The target is a bacterial tetrapyrrole methylase domain-containing protein.

Target sequence: MSKIGCGSLTVVGTGMRAVAQLTLEARGAIEECDRLFHVVQDGLSRRFLDEARPGAESLADSYARGKSRHASYAEMVERVLAPVRAGERVCLALYGHPGVFATAGHEAVRRARAEGYPATMLPGVSAADCLYADLGVDPGSRGCQSFEATDFLVRHRRFDPTCHLLLWQVGALGVEDFRPGDGWNPAALGVLGRELAATYGEEHEGVIYETPAYPIGEARRERVPLGALAGAEVTLATTLYVPPLPERELDAARLAELRATIPGDA

Starting binder sequence: SEEEAKRKRNKALKNVRFIVSTFPSPEIALEQVVIYLKEQKAEGVELIEEEKQEAAKMLEEKAKEKGSSLTYEYALEQIRKV

The two are predicted to dock like this:
Amino acid sequence: MSKIGCGSLTVVGTGMRAVAQLTLEARGAIEECDRLFHVVQDGLSRRFLDEARPGAESLADSYARGKSRHASYAEMVERVLAPVRAGERVCLALYGHPGVFATAGHEAVRRARAEGYPATMLPGVSAADCLYADLGVDPGSRGCQSFEATDFLVRHRRFDPTCHLLLWQVGALGVEDFRPGDGWNPAALGVLGRELAATYGEEHEGVIYETPAYPIGEARRERVPLGALAGAEVTLATTLYVPPLPERELDAARLAELRATIPGDA
Amino acid sequence: SEEEAKRKRNKALKNVRFIVSTFPSPEIALEQVVIYLKEQKAEGVELIEEEKQEAAKMLEEKAKEKGSSLTYEYALEQIRKV
Repeated sequence: MSKIGCGSLTVVGTGMRAVAQLTLEARGAIEECDRLFHVVQDGLSRRFLDEARPGAESLADSYARGKSRHASYAEMVERVLAPVRAGERVCLALYGHPGVFATAGHEAVRRARAEGYPATMLPGVSAADCLYADLGVDPGSRGCQSFEATDFLVRHRRFDPTCHLLLWQVGALGVEDFRPGDGWNPAALGVLGRELAATYGEEHEGVIYETPAYPIGEARRERVPLGALAGAEVTLATTLYVPPLPERELDAARLAELRATIPGDA
Repeated sequence: SEEEAKRKRNKALKNVRFIVSTFPSPEIALEQVVIYLKEQKAEGVELIEEEKQEAAKMLEEKAKEKGSSLTYEYALEQIRKV
């Protein structure tokens, strides 16, 4: 049983398209809370959240040039936990899906639970979910693998190139702090392009994908040969999609083995 | 082209309708419509007078629904200043 009169934490997502992708359960958590914190990317969502909960506080100022993302996340977690410890029902609203590349969301829940408070995370709509719709990608049809792009490169992540591949944060390759307005690193994008081209071929096209910010609008979906990736323009909102190589041959013996286990086929 | 420009304005007007429907307060809805239209203008998309009038009408309808004193004339004046 949680502490009587103690606070609680609910972490929710606001989706990628301003207000339009807020789930009903996330909206309920926002409406029920005593204190709302948020990190959102657009003014419409910020205004909506501030209107829904007067006195809502943005945590965006925990980011700063020269401040590691780790330090920013640690500060955000402490800011969220303070009112939880004071007995408030706290909601933290993060753009997209709150568990996707959102260390602060996971850490806040983990810390609150470790301190004895009820805490939960509700799902949201990630950029990947938007990508599946906008590009016609079914992640179950060929399998799907996704990686943060810097991690992909520096750890030489193994993957199956006959599956769908998503690479996140290509606009921040090798960067540890938040640098709005600085653009991207073409040389780093070239490293990524050469690594991918070694597997897929230089003429294989990746898709530079960005969701629209408003409900009515077109996603950015630009096809670029991997060999030419260094010349592409990307932003902090870009996900790189790499379509699969041709399907592997079916293992007929394994299929027959599986079919033999099905009741009624005997 | 002229048809492409009209298509972009039509999309902008649909987003205006979305913004108006999002906020219970007609005053906040107008504020956010103006901000949105300024963003669209910076991208080369400007509503024509008929479309500005349509947007102001959406705000007037919201104001009547909510019992607000916001008028069509005030909303249109703010939209025209974009």

All structures and binding outcomes here are a computer model's predictions, not measurements.

## Mutant 1

What happens when the starting binder takes F to W at position 23, in the loop between its first two helices?

Prediction: The swap is very harmful. F23 lies against target L44, R47 and F48, and tryptophan may be too bulky for that space. The model cannot place the mutant reliably, and the start remains the running best.

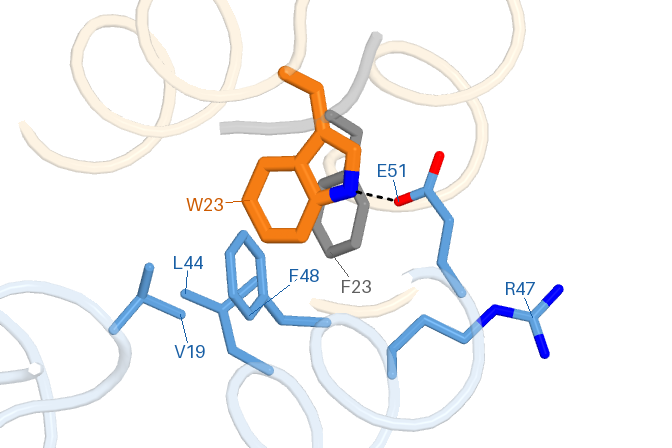
F to W at position 23, with the old side chain gray, the new one orange, and target V19, L44, R47, F48 and E51 blue. Throughout, dashed lines are the polar contacts of just the one model drawn; the description keeps to bonds found in a majority of the models.

## Mutant 2

How does the binder fare with E to D at position 31 and E to T at position 39, both in helix 2?

Prediction: Together they are harmful. Binder E31 forms a salt bridge with target R47, and binder E39 hydrogen bonds to target Y214. Shorter side chains may not reach these partners, but the new pose is uncertain and either swap could be responsible.

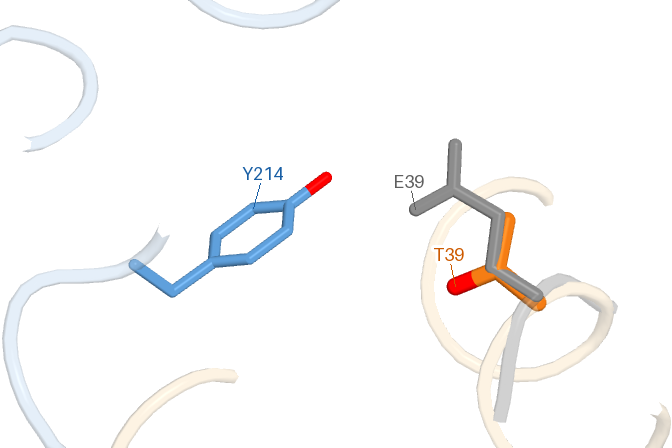
E to T at position 39, beside target Y214.

## Mutant 3

What comes of T to F at position 22, in helix 1, with F to Q at position 23?

Prediction: This pair does great harm. Binder T22 touches target V19 and F48, next to the surface that F23 covers. Moving the ring back one position and leaving a polar glutamine in its place may spoil this hydrophobic fit, though no dependable pose confirms it.

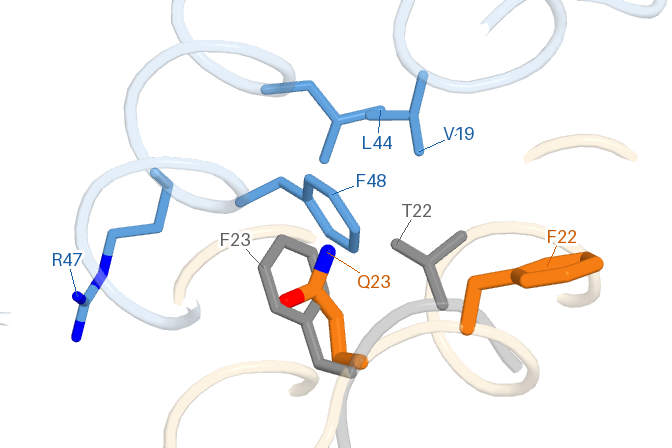
T to F at position 22 and F to Q at position 23, laid onto the earlier pose near target V19, L44, R47 and F48.

## Mutant 4

What about N to E at position 15, in helix 1, and I to Q at position 28, in helix 2?

Prediction: The combination is strongly harmful. Binder N15 rests on target Y214 and I216 and hydrogen bonds to the I216 backbone, while binder I28 meets target R47 and E51. The new contacts are unclear, but glutamate lacks asparagine's hydrogen bond donor and glutamine is less hydrophobic than isoleucine. Either could matter.

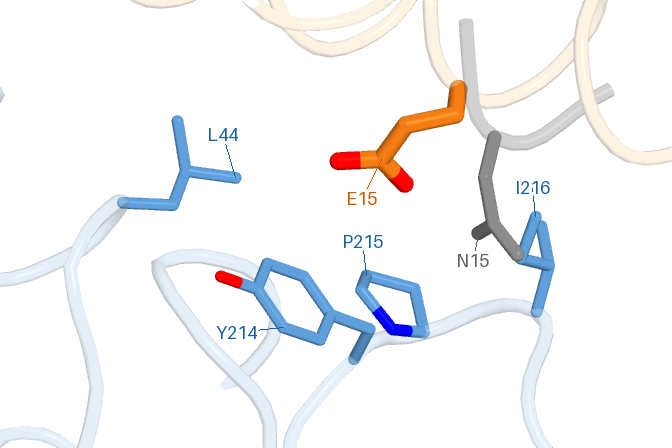
N to E at position 15, near target Y214, P215 and I216.

## Mutant 5

How does helix 2 take I to W at position 28 with E to M at position 39?

Prediction: These swaps are very harmful. Tryptophan may crowd target R47 and E51, and methionine is a poor substitute for glutamate's hydrogen bond to target Y214. Without a trustworthy pose, both remain guesses.

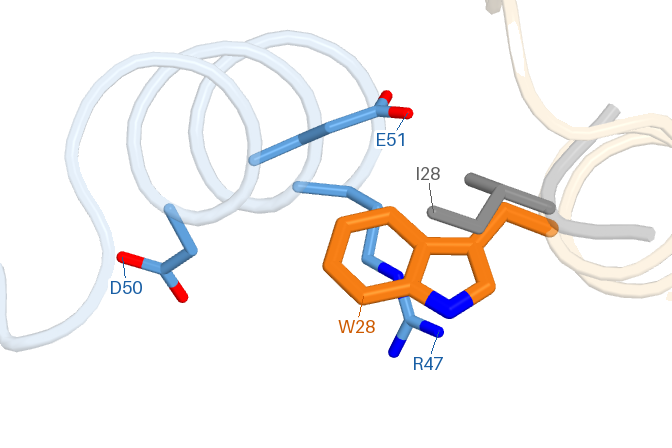
I to W at position 28, near target R47, D50 and E51.

## Mutant 6

What does P to K at position 24, in the binder's loop, do?

Prediction: It is very helpful, and this mutant becomes the running best. P24 has no lasting contact with the target, whereas K24 leans on target E51 and hydrogen bonds to it through the binder's backbone. Binder S25 adds another backbone hydrogen bond to E51, and F23 now touches it too, although binder Q32 loses contact with target L44.

Proline has no backbone NH and restricts a loop's shape. The gain may therefore owe as much to removing proline as to placing a positive charge near a glutamate.

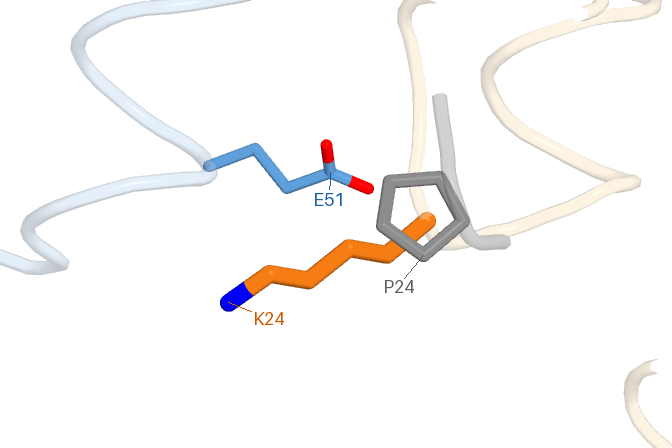
P to K at position 24, beside target E51.

## Mutant 7

With K24 carried forward, what follows from F to K at position 23 and K to Y at position 24?

Prediction: Considerable harm follows. The swaps remove the ring that spans target L44, R47, F48 and E51, along with the lysine beside E51. The loop plausibly loses its fit, but the model finds no convincing placement.

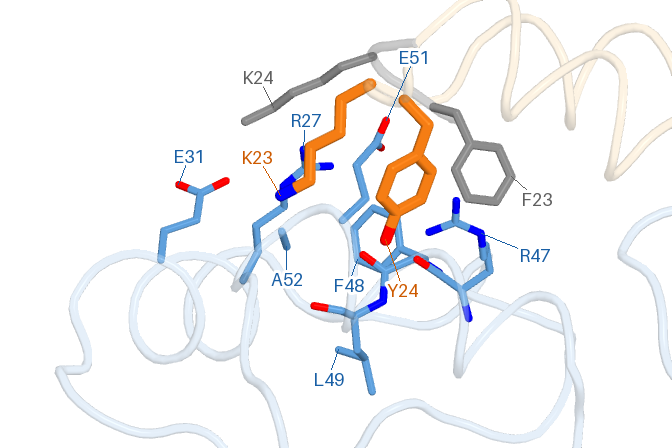
F to K at position 23 and K to Y at position 24, laid onto the earlier pose near target R47, F48 and E51.

## Mutant 8

How does F to R at position 23 fare alone?

Prediction: It is highly harmful. The pose is unresolved, but arginine would bring a positive charge close to target R47 and probably covers target L44 and F48 less well than phenylalanine.

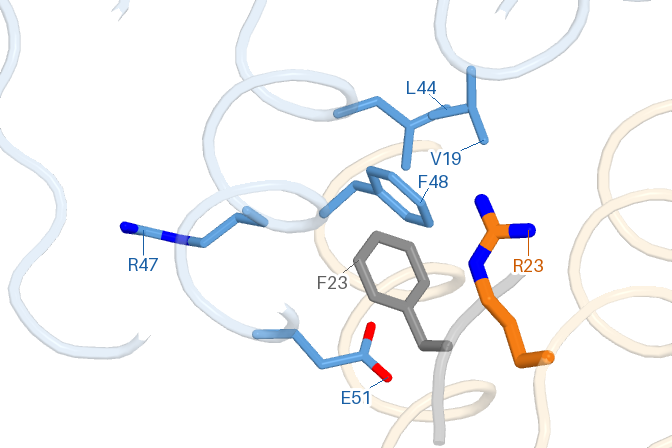
F to R at position 23, near target L44, R47, F48 and E51.

## Mutant 9

What is the effect of E to S at position 31?

Prediction: The effect is harmful. The binder's glutamate pairs with target R47, while the short, neutral serine keeps no consistent contact. As this swap comes alone, it suggests that the salt bridge contributes to predicted binding.

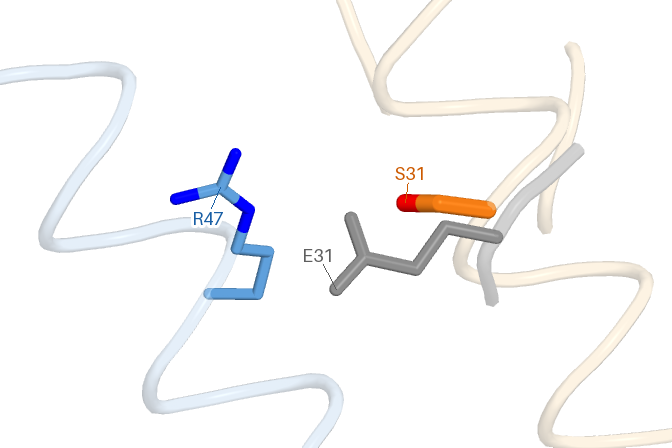
E to S at position 31, beside target R47.

## Mutant 10

What if helix 1 takes N to L at position 15 and F to N at position 18?

Prediction: The two are very harmful together. Leucine's side chain cannot make the hydrogen bond from binder N15 to the backbone of target I216. Asparagine offers little of the nonpolar surface that binder F18 lays on target V19, A20 and P215. The mutant has no reliable pose, and the two losses cannot be separated.

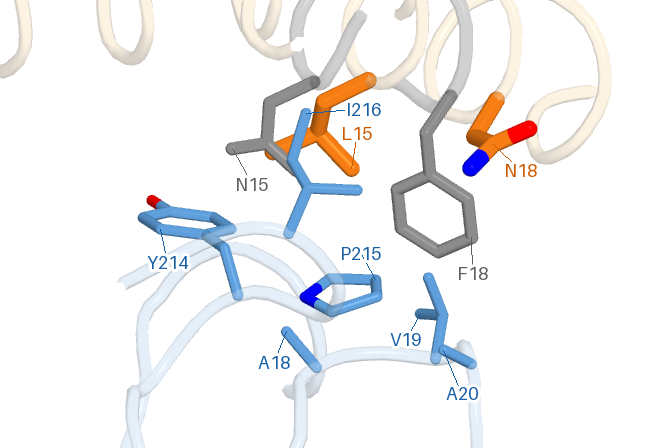
N to L at position 15 and F to N at position 18, near target V19, A20, P215 and I216.

## Mutant 11

Where does F to N at position 23 leave the design?

Prediction: It falls far behind, as the swap is strongly harmful. A small polar amide probably cannot replace the ring against target L44 and F48, although the model leaves the new contacts in doubt.

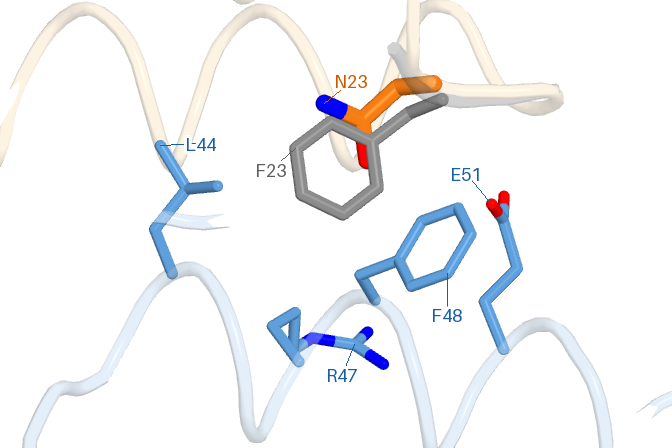
F to N at position 23, laid onto the earlier pose near target L44, R47, F48 and E51.

## Mutant 12

What does T to F at position 22 do by itself?

Prediction: Even alone, it is very harmful. In the running best, T22 touches only target F48, and phenylalanine reaches target V19 as well. Binder Q32 regains target L44, while binder N15 loses target Y214. These contacts do not readily explain so large a drop; perhaps the rigid ring nudges helix 1 out of place.

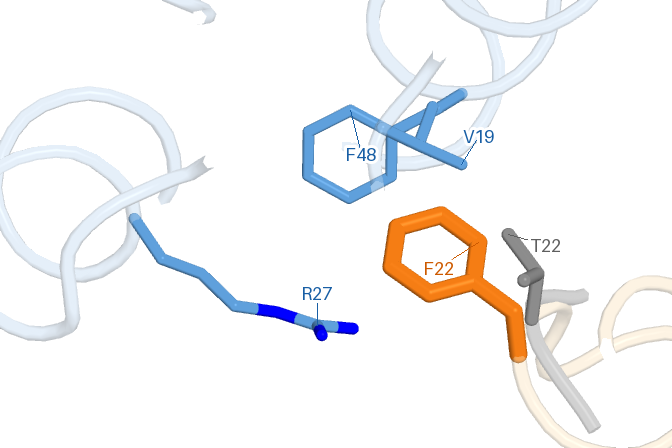
T to F at position 22, near target V19, R27 and F48.

## Mutant 13

How do K to Q at position 14 and T to L at position 22, both in helix 1, work out?

Prediction: The pair is helpful, and both swaps join K24 in the running best. Q14 touches target I216 just as the lysine does. L22 extends the contact from target F48 to V19 and L44, and binder Q32 returns to L44. Leucine plausibly fills this hydrophobic patch without phenylalanine's bulk, but neither swap is tested alone, so the credit cannot be assigned.

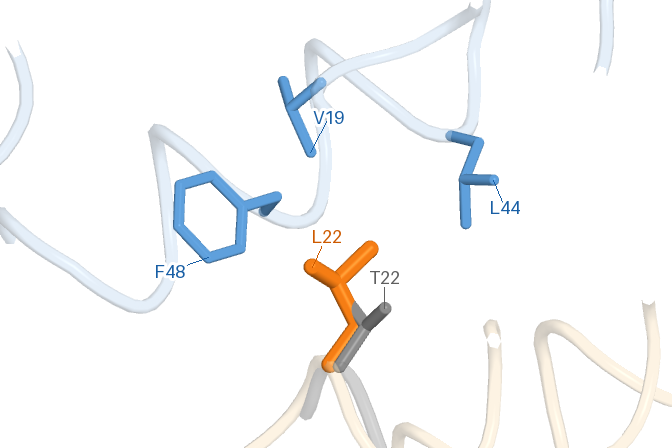
T to L at position 22, near target V19, L44 and F48.

## Mutant 14

On this new running best, what comes of N to Y at position 15 and F to V at position 23?

Prediction: The result is severely harmful. Tyrosine is probably too large to reproduce asparagine's hydrogen bond to the backbone of target I216, and valine offers less surface to the target helix bearing L44 and F48. Where the mutant would sit is uncertain.

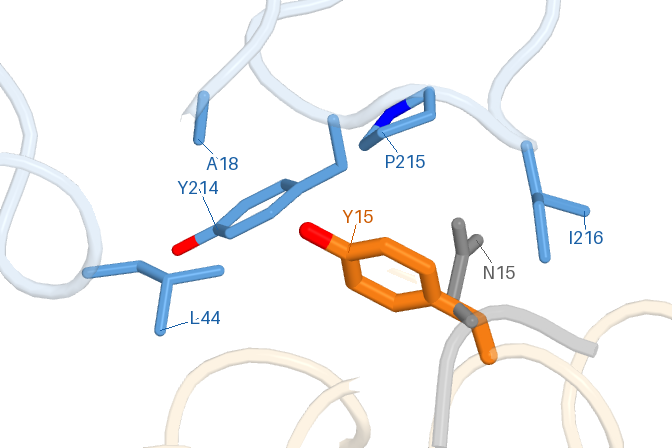
N to Y at position 15, near target Y214, P215 and I216.

## Mutant 15

And what of F to V at position 23 with N15 left in place?

Prediction: This is harmful, though less so than the pair, which suggests that tyrosine at position 15 has its own cost. Valine loses target R47 and only grazes L44, F48 and E51, and binder E39 loses its hydrogen bond to target Y214.

Binder F18 and I19 gain contacts with target L44 and Y214 respectively, and binder Q32 hydrogen bonds to the L44 backbone. These additions apparently fail to make up the loss.

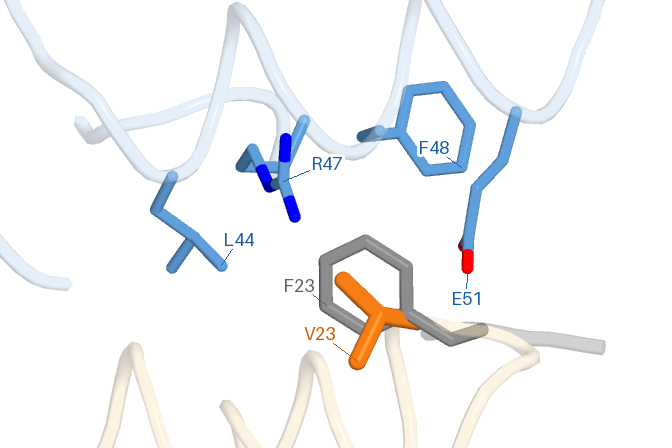
F to V at position 23, near target L44, R47, F48 and E51.

## Mutant 16

What happens with F to H at position 18, in helix 1?

Prediction: Histidine here is harmful. It keeps phenylalanine's contacts with target A20 and P215 and adds a hydrogen bond to the backbone of target A18, but binder L22 loses target F48. The new bond may not repay that loss and the cost of burying a more polar ring.

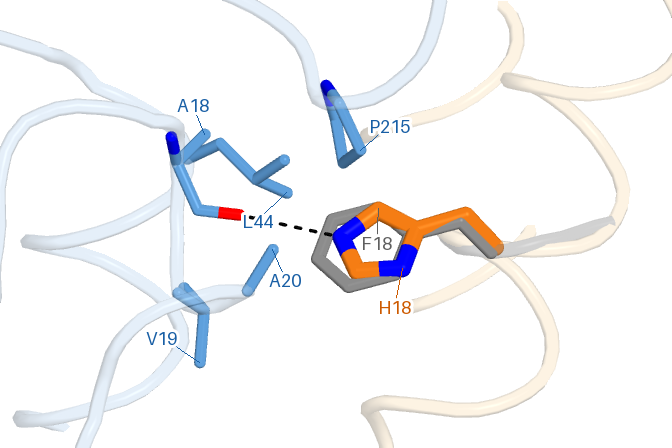
F to H at position 18, near target A18, A20 and P215.

## Mutant 17

How does the loop respond to F to H at position 23?

Prediction: The swap is very harmful. Histidine still lies against target L44, R47 and F48, and it hydrogen bonds to target E51, which phenylalanine only touches. The contacts alone do not account for the drop, but a smaller, more polar ring may suit L44 and F48 poorly.

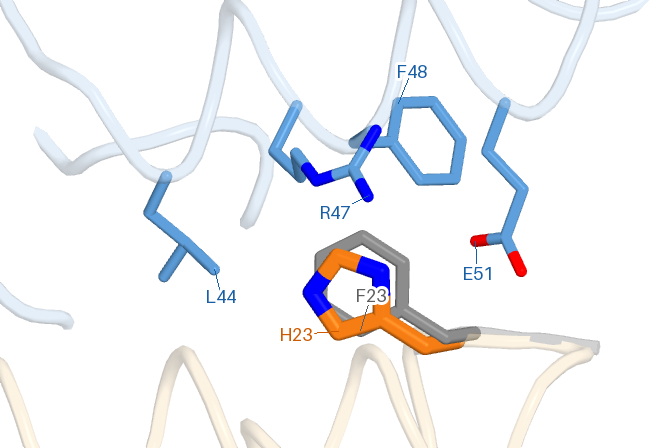
F to H at position 23, near target L44, R47, F48 and E51.

## What the target wants

The best design overall is mutant 13, predicted to bind far better than the start. It carries K to Q at position 14, T to L at position 22 and P to K at position 24.

Final binder sequence: SEEEAKRKRNKALQNVRFIVSLFKSPEIALEQVVIYLKEQKAEGVELIEEEKQEAAKMLEEKAKEKGSSLTYEYALEQIRKV

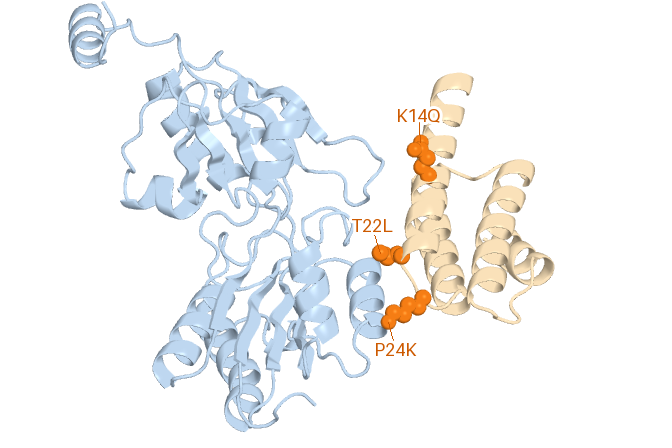
The final complex, with the target pale blue, the binder pale orange and the side chains that differ from the start as orange spheres.

The predictions favor a hydrophobic center of carefully sized side chains. Binder F23 covers target L44 and F48 and outperforms every replacement tried, whether larger, smaller, polar or charged. Beside it, binder I19 and L22 also meet L44, with L22 favored in the company of Q14. At position 18, phenylalanine is preferred to histidine against target A20 and P215.

Around that center, they favor well-placed polar groups: a loop with K24 that offers backbone hydrogen bonds to target E51, and a glutamate at position 31 that reaches target R47. On the other side, binder N15 hydrogen bonds to the backbone of target I216, and binder E39 to target Y214. Both seem worth keeping, though they are changed only alongside other swaps.

The predictions argue against proline at position 24, phenylalanine at position 22 and a short neutral side chain at position 31. They also discourage trading either F18 or F23 for a polar ring, even when it brings an extra hydrogen bond.